# An antibody Fv against an actinomycete response regulator

The binder covers a surface of helices and neighbouring loops, mixing charged and hydrophobic side chains, on a response regulator transcription factor from Actinomycetes.

Target, possibly one domain of the protein: MGRPRPLPGQRRAEARYTLNCDEPAIGALVSHVSDPHAVPPDPDKAKLFEGLTPRELEVVRLVVEGLDNAEIGRRVFISPFTAKTHVNRAMAKVGARDRAQLVSLAVQAGIRP

Starting Fv: VH: EVQLVESGGGLVQPGGSLRLSCAASGFTLSDSPSSWVRQAPGKGLEWVSVIYIVGIASYADSVKGRFTISRHNSKNTLYLQMNSLRAEDTAVYYCARPLYNSGVWGQGTTVTVSS VL: DIVMTQSPSFLSASVGDRVTITCRASQGDIGEDLAWYQQKPGKAPKLLIYAADELASGVPSRFSGSGSGTEFTLTISSLQPEDFATYYCQQTHDSDARTFGQGTKLEIK

Structure prediction before any mutation:
């Protein structure tokens, strides 16, 4: 479950996450069908985030929540430096030039606080 | 205040199953990652599993395929489903949220796997 | 998985001594993603240090952490009677694992 090496045969680029919770905070990557007031995720933007690691997705969700790198680090138990590294890697993978664009793309992808 | 309370431990035969629960109060489990950590009698701490904020899970090699971590956000409860139990799984199992100021650990629940 | 190796595994010291415990990562630079815990018999572990050098809330200032990359140190500047316990490091860098060191038991001399 999750992203162990459980899928030696999983060689496709498609991000398939097994979610072990009842209300995920990544609606674009997993259906959030029970929120009729939510803005529908943009599928093209959602695809930008499929290559992120679980830690990078976690960090992006916290960036959308408005946390700075120190606050993120305290939340997920890493240094502010490592938090910054994950934010920068996420931006590179999705093609965001800065943190503001990362937030914009993430929200359009259905990633919520 | 802020608490994690584990339950569900007990005596089970090899090959059996148990489901551990960890009830959180005073905070929302889904706001941070949560982990299971175990400690065999007289031994050190061993990380078992983590569930990320987004619900993706990861496992130690020693338990992959046998254990499943899950989080019920609506119940604010963390679970560990343990299948195909072995003698080496005998330990005190803690749930932990390593977070904000001090981290939060439960008191532990004991699992004994013995014939 | 990143293996964390603590040194020493066992330490005997007197009240008032300065004590150091080291923790080394087997592979890769883990930056500052290292925590230290104290555990007394029959109790859950207690967080002392996170992010290599950040003191956890309520932890006395005689505890300090240092290091980055592959080698880390926990220091107790003047040992107190309540500090006799087992100490663990944990790396939190690896996205798949959060492995612990084997522990250092600190006993009264």
């Amino acid at each position: 479950m999750g992203r162990p090496r459980p899928l030696p045969g999983q060689r496709r680029a498609e991000a398939r996450y097994t979610l072990n919770c009842d209300e995920p905070a990544i609606g674009a990557l997993v259906s959030h069908v029970s929120d009729p007031h939510a803005v529908p995720p943009d599928p093209d933007k959602a695809k930008l985030f499929e290559g992120l690691t679980p830690r990078e997705l976690e960090v992006v969700r916290l960036v959308v929540e408005g946390l700075d790198n120190a606050e993120i680090g305290r939340r997920v138990f890493i240094s502010p430096f490592t938090a910054k590294t994950h934010v920068n890697r996420a931006m590179a993978k999705v093609g965001a030039r800065d943190r503001a664009q990362l937030v914009s793309l993430a929200v359009q992808a259905g990633i919520r606080p | 205040e802020v608490q994690l309370v584990e339950s569900g431990g007990g005596l089970v035969q090899p090959g059996g199953s148990l489901r551990l629960s960890c009830a959180a109060s005073g905070f929302t489990l889904s706001d941070s990652p949560s982990s299971w950590v175990r400690q065999a009698p007289g031994k050190g701490l061993e990380w078992v599993s983590v569930i990320y904020i987004v619900g993706i899970a990861s496992y130690a090699d020693s338990v992959k395929g046998r254990f499943t971590i899950s989080r019920h956000n609506s119940k604010n409860t963390l679970y560990l489903q343990m299948n195909s139990l072995r003698a080496e799984d005998t330990a005190v199992y803690y749930c932990a949220r390593p977070l904000y100021n001090s981290g939060v650990w439960g008191q532990g629940t004991t699992v004994t796997v013995s014939s | 998985d990143i293996v964390m190796t603590q040194s020493p595994s066992f330490l005997s010291a007197s009240v008032g001594d300065r004590v150091t415990i080291t923790c080394r990562a087997s592979q890769g630079d883990i930056g500052e993603d290292l925590a230290w815990y104290q555990q007394k018999p029959g109790k859950a572990p207690k967080l002392l240090i996170y992010a290599a050098d950040e003191l956890a809330s309520g932890v006395p200032s005689r505890f300090s952490g240092s290091g980055s990359g592959t080698e880390f140190t926990l220091t107790i500047s003047s040992l107190q009677p309540e500090d006799f316990a087992t100490y663990y490091c944990q790396q939190t860098h690896d996205s798949d694992a959060r492995t612990f060191g084997q522990g250092t038991k600190l006993e009264i001399k």

All structures and binding changes here are a model's predictions, not measurements. Numbering is sequential along each chain. Binder residues are marked heavy or light, and all others belong to the target. Each mutant is made from the parent sequence, the best design so far.

## The heavy loops and their light-chain neighbours

Q: Heavy Val54 rests on Ile26, heavy Pro98 on Phe77, and heavy Tyr100 on Arg74 and Arg75; light Ser95 has no steady partner. Is heavy p.Val54Phe + heavy p.Pro98Met + heavy p.Tyr100Trp + light p.Ser95Trp a stronger predicted binder than the parent sequence?

A: No, it is predicted to be weaker. The model cannot place it reliably, so contacts offer no explanation.

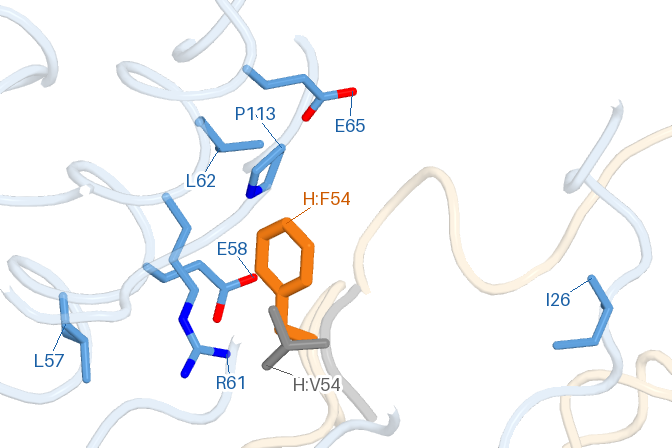
Heavy p.Val54Phe near Ile26, Glu58 and Arg61, with the old side chain gray, the new one orange and target residues blue. Dashes in these pictures mark polar contacts in a single prediction; the text counts only contacts that most of the models share.

Q: Heavy Gly55 hydrogen-bonds to Asn20, backbone to backbone, and heavy Ile56 lies against Tyr17 and Pro54. Should I expect heavy p.Gly55Gln + heavy p.Ile56Trp to boost binding?

A: No, expect a decline. No dependable pose emerges; the added bulk may crowd this loop.

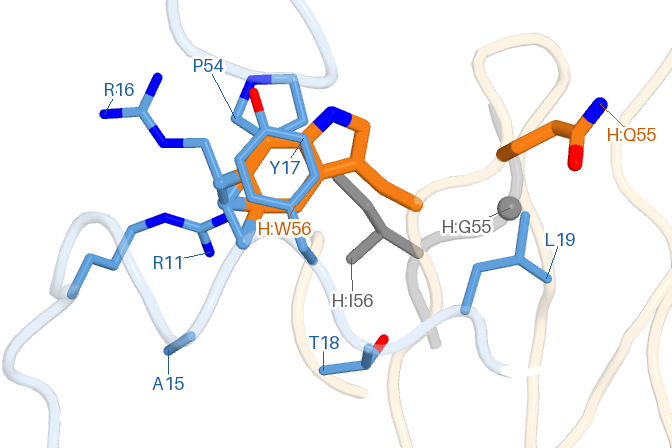
Heavy p.Gly55Gln + heavy p.Ile56Trp near Tyr17, Leu19 and Pro54.

Q: Heavy Tyr52 meets Pro54 and Glu58, while light Asp33 hydrogen-bonds to Ser79 and Thr82. Would heavy p.Tyr52Thr + light p.Asp33Trp tighten or loosen the predicted grip?

A: Loosen it greatly, the model predicts. Placement is uncertain, but tryptophan probably cannot reproduce the aspartate's hydrogen bonds.

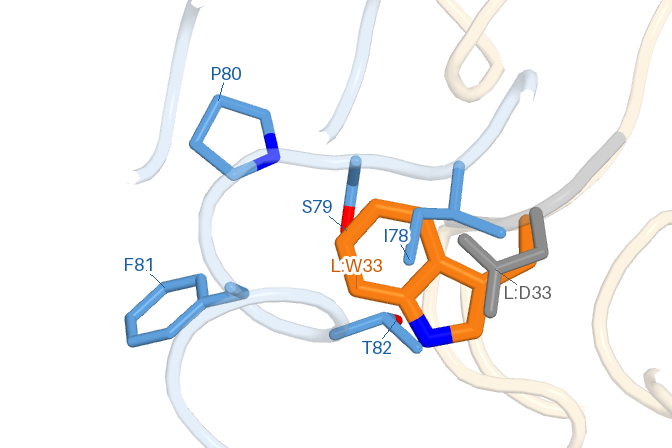
Light p.Asp33Trp, laid onto the parent's pose, near Ile78, Ser79 and Thr82.

Q: Heavy Tyr52 covers Pro54 and Glu58; heavy Tyr100 touches Arg74 and hydrogen-bonds to Arg75. Is heavy p.Tyr52Leu + heavy p.Tyr100Arg a stronger predicted binder?

A: Yes, it is computed to be stronger and becomes the parent sequence. Leucine keeps the same partners, perhaps fitting them better. Arginine lies against Arg74 despite their like charges, so the contacts do not readily explain the gain.

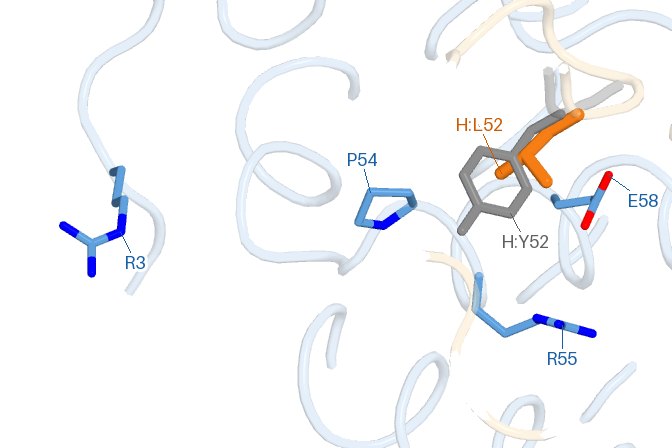
Heavy p.Tyr52Leu near Pro54, Arg55 and Glu58.

Q: Heavy Val54 now touches Ile26, Glu58 and Arg61, while heavy Asn101 has no steady partner. Should I expect heavy p.Val54Ile + heavy p.Asn101Asp to boost binding?

A: Yes, a boost is predicted, and both replacements carry forward. Isoleucine also reaches Leu57, plausibly filling hydrophobic space. The aspartate makes no lasting contact here, but light Arg98 gains a hydrogen bond to the Val76 backbone.

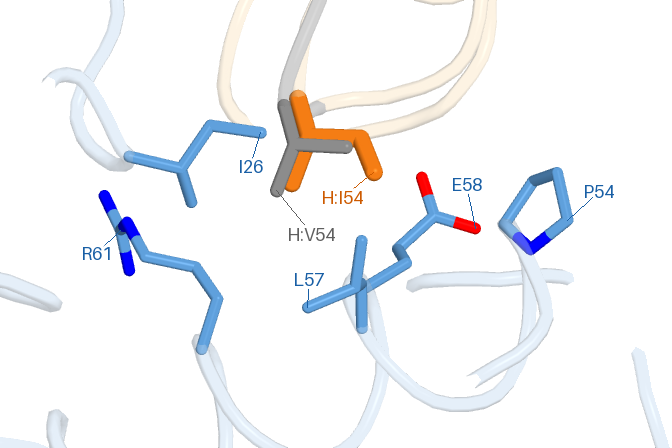
Heavy p.Val54Ile near Ile26, Leu57 and Glu58.

## Around target Asn20, Arg75 and Phe77

Q: Heavy Gly55 pairs with the Asn20 backbone, and light Ala35 touches Phe77. Would heavy p.Gly55Arg + light p.Ala35Val tighten or loosen the modelled grip?

A: Loosen it, in the model. Valine still meets Phe77, but arginine only grazes Leu19. The binder shifts, and heavy Tyr59 and heavy Arg71 also lose their hydrogen bonds to Asn20, a likely cost.

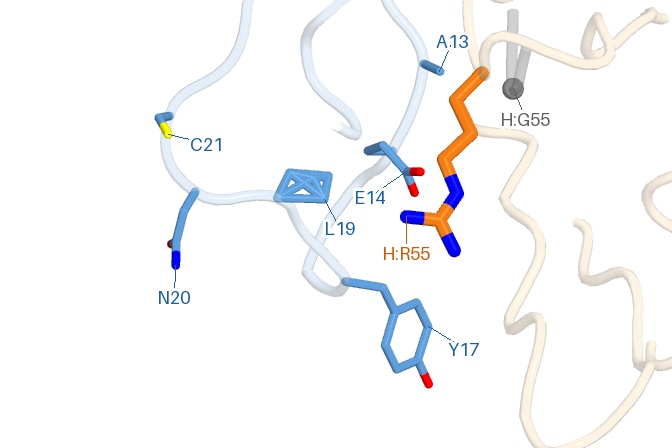
Heavy p.Gly55Arg near Tyr17, Leu19 and Asn20.

Q: Heavy Asp31 holds Arg75 by a salt bridge and a backbone hydrogen bond. Heavy Leu99 and heavy Gly103 lack steady partners, and light Glu32 brushes Ser79. Is heavy p.Asp31Pro + heavy p.Leu99Gln + heavy p.Gly103Tyr + light p.Glu32Lys a stronger predicted binder?

A: Yes, stronger by prediction, and it becomes the parent sequence. Proline keeps the backbone bond and tyrosine reaches Phe77, while glutamine and lysine add no contacts. Heavy Ser30 and heavy Pro98 now meet Arg75, and light Tyr50 bonds to the Gly73 backbone. Enclosing Phe77 more fully may help, though no replacement can be credited alone.

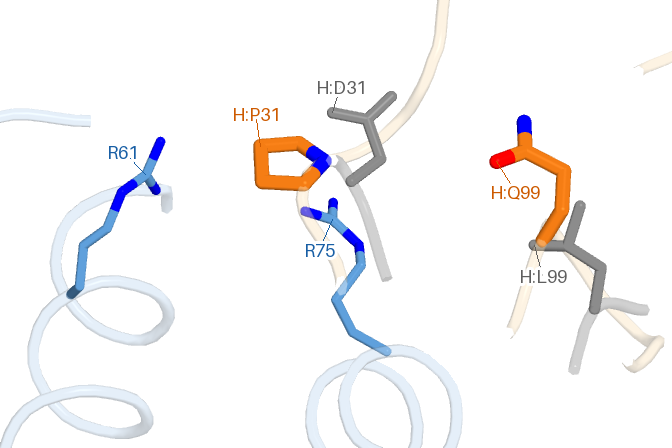
Heavy p.Asp31Pro + heavy p.Leu99Gln with Arg61 and Arg75.

Q: Heavy Ser30 lies against Arg75, and light Ser95 against Arg55. Should I expect heavy p.Ser30Glu + light p.Ser95Ala to boost binding?

A: No, expect little change; the parent sequence stays. Both contacts persist, and glutamate adds a salt bridge to Arg75. Heavy Ser32 and heavy Pro98 lose their hold on that arginine, perhaps cancelling the benefit.

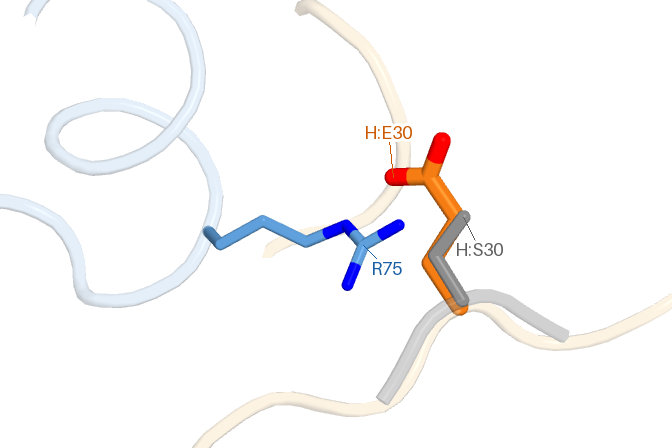
Heavy p.Ser30Glu beside Arg75.

Q: Heavy Pro31 bonds to Arg75, heavy Pro33 touches Val76, and heavy Tyr103 meets Phe77; light Asp96 has no steady partner. Would heavy p.Pro31Gly + heavy p.Pro33Tyr + heavy p.Tyr103His + light p.Asp96Glu tighten or loosen the predicted grip?

A: A looser grip is predicted. Glycine and histidine keep the old contacts and glutamate reaches Pro54, but the new tyrosine gives up Val76 and only skims Arg55, Glu58 and Arg75. Removing both prolines may also make the loop too flexible.

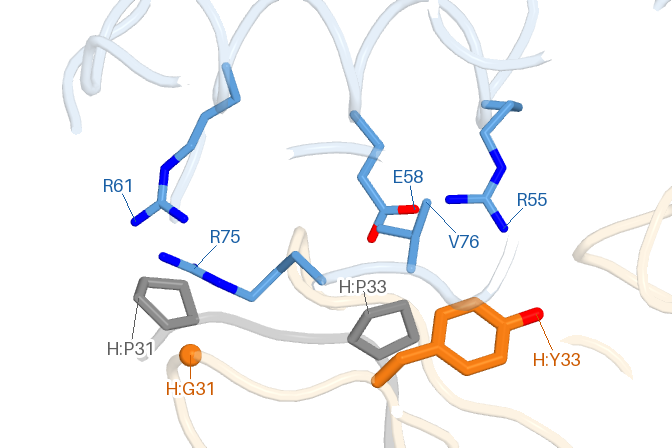
Heavy p.Pro31Gly + heavy p.Pro33Tyr near Glu58, Arg75 and Val76.

Q: Heavy Ala57 touches Asn20, and heavy Pro98 sits against Arg75 and Phe77. Is heavy p.Ala57Arg + heavy p.Pro98Asp a stronger predicted binder?

A: No, it is computed to be far weaker. Arginine finds no steady partner, and aspartate makes only glancing contacts. The binder moves, breaking the bond between heavy Gly55 and Asn20. These sites probably suit compact, nonpolar side chains.

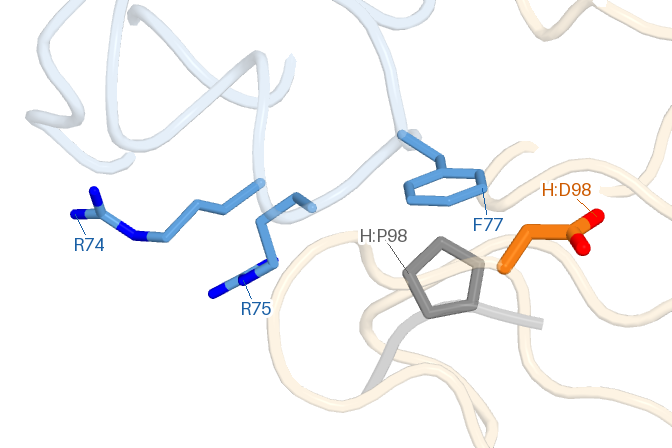
Heavy p.Pro98Asp near Arg74, Arg75 and Phe77.

## The target's Glu58 helix and the surrounding loops

Q: Heavy Ile53 lies on Glu58 and Leu62, with its backbone bonded to Glu58; light Ala97 has no steady contact. Should I expect heavy p.Ile53Arg + light p.Ala97Leu to boost binding?

A: No, expect a steep decline. Leucine remains unengaged. Arginine keeps the old contacts and forms a salt bridge with Glu65, but approaches Arg61 and Arg75, while heavy Pro31 loses its bond to Arg75. Repulsion plausibly outweighs the new bridge.

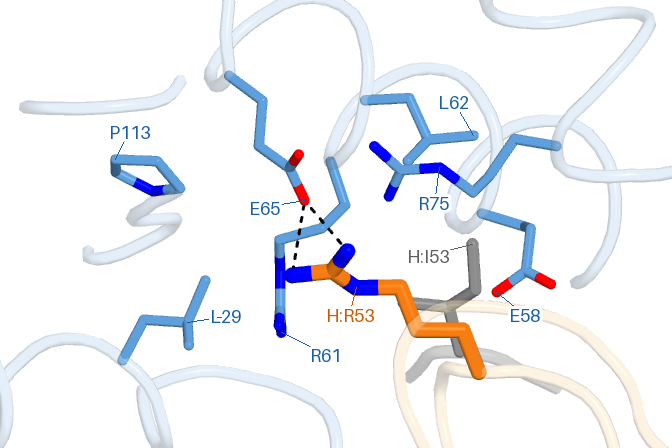
Heavy p.Ile53Arg near Arg61, Glu65 and Arg75.

Q: Heavy Pro31 bonds to Arg75; light Asp33 touches Ile78 and hydrogen-bonds to Ser79 and Thr82. Would heavy p.Pro31Trp + light p.Asp33Thr tighten or loosen the modelled grip?

A: Loosen it, by prediction. Tryptophan retains the backbone bond and leans on Arg75. Threonine touches Ile78 and Thr82 but loses the hydrogen bonds, suggesting that the carboxylate matters here.

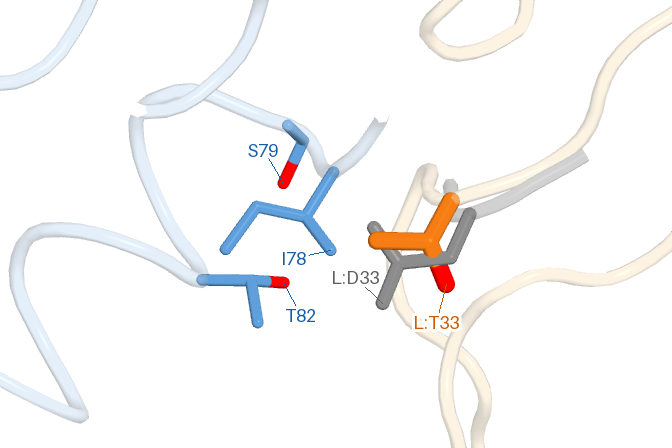
Light p.Asp33Thr near Ile78, Ser79 and Thr82.

Q: Heavy Ile53 contacts Glu58 and Leu62, while light Asp96 has no steady partner. Is heavy p.Ile53Met + light p.Asp96Leu a stronger predicted binder?

A: No, it is modelled as weaker. Methionine keeps those contacts and adds Arg61, leucine finds no partner, and light Arg98 loses its bond to Val76. The stiffer, branched isoleucine may fit better, though the light replacement could also contribute.

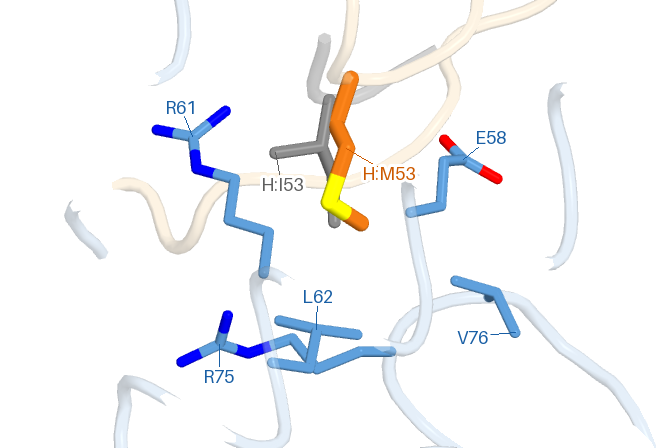
Heavy p.Ile53Met near Glu58, Arg61 and Leu62.

Q: Heavy Gly55 bonds to Asn20, and heavy Asp101 now forms a salt bridge with Arg74. Light Tyr50 touches Phe77 and bonds to the backbones of Gly73, Arg74 and Ile78; light Asp96 is unengaged. Should I expect heavy p.Gly55Arg + heavy p.Asp101Asn + light p.Tyr50Lys + light p.Asp96Phe to boost binding?

A: No, expect a large decline. In a shifted pose, arginine pairs with Glu23, phenylalanine meets Tyr17 and Pro54, and lysine retains only Phe77. The new contacts apparently cannot repay the loss of the Asn20 bond, the Arg74 bridge and the tyrosine's hydrogen bonds.

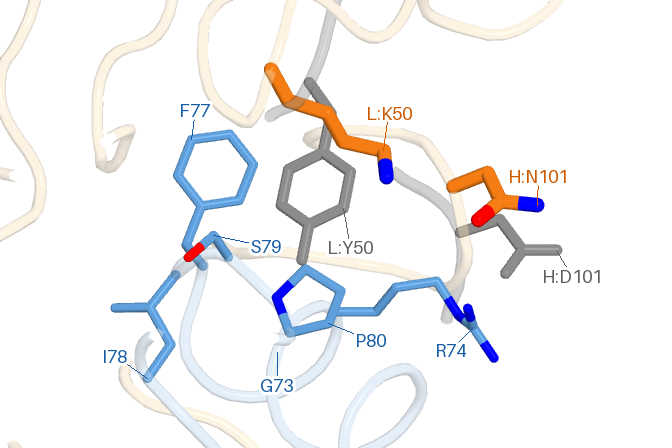
Light p.Tyr50Lys + heavy p.Asp101Asn near Gly73, Arg74 and Phe77.

Q: Heavy Ser30 touches Arg75, and heavy Gly55 bonds to Asn20. Would heavy p.Ser30Glu + heavy p.Gly55Met tighten or loosen the predicted grip?

A: Neither, likely, so the parent sequence stays. Glutamate forms a salt bridge with Arg75, while methionine merely brushes Leu19. Heavy positions 55, 57 and 59 lose their Asn20 contacts. The bridge may compensate, or those contacts may be partly dispensable.

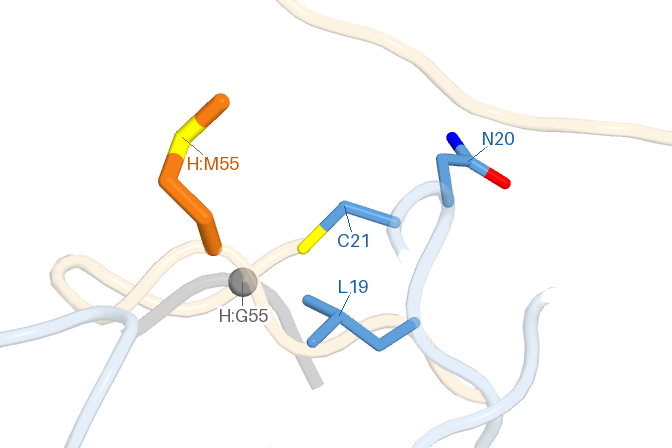
Heavy p.Gly55Met near Leu19, Asn20 and Cys21.

## The whole interface

The best design, predicted to bind far better than the start, carries heavy p.Asp31Pro + heavy p.Tyr52Leu + heavy p.Val54Ile + heavy p.Leu99Gln + heavy p.Tyr100Arg + heavy p.Asn101Asp + heavy p.Gly103Tyr + light p.Glu32Lys.

Final Fv: VH: EVQLVESGGGLVQPGGSLRLSCAASGFTLSPSPSSWVRQAPGKGLEWVSVILIIGIASYADSVKGRFTISRHNSKNTLYLQMNSLRAEDTAVYYCARPQRDSYVWGQGTTVTVSS VL: DIVMTQSPSFLSASVGDRVTITCRASQGDIGKDLAWYQQKPGKAPKLLIYAADELASGVPSRFSGSGSGTEFTLTISSLQPEDFATYYCQQTHDSDARTFGQGTKLEIK

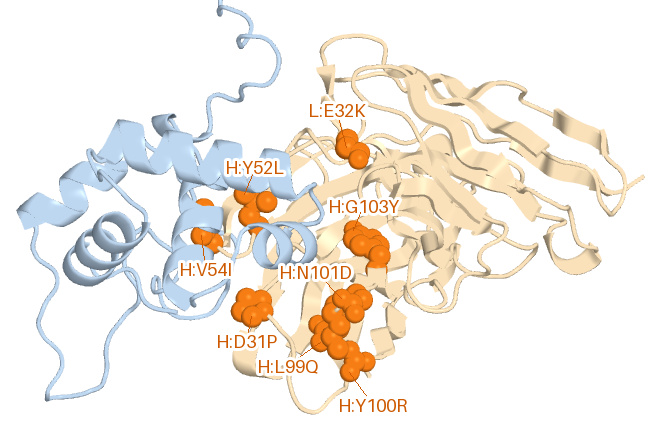
The final complex, with the target pale blue, the binder pale orange and side chains that differ from the start as orange spheres.

Because replacements always came in groups, preferences at single positions are inferences. The predictions favor surrounding Phe77 with heavy Pro98, heavy Tyr103 and light Tyr50, and covering the Glu58 helix with branched hydrophobic residues at heavy 52 to 54. For polar contacts, they favor light Asp33 facing Ser79 and Thr82, heavy Asp101 facing Arg74, and hydrogen bonds from heavy 31 and 32 to Arg75. Small residues at heavy 55 and 57 suit the Asn20 loop, although heavy Met55 is tolerated alongside heavy Glu30.

The predictions disfavor mutants with arginine at heavy 53, 55 or 57, aspartate at heavy 98, or replacements of light Asp33 or light Tyr50. A new salt bridge brings no predicted gain in these mutants when existing packing and hydrogen bonds are lost with it.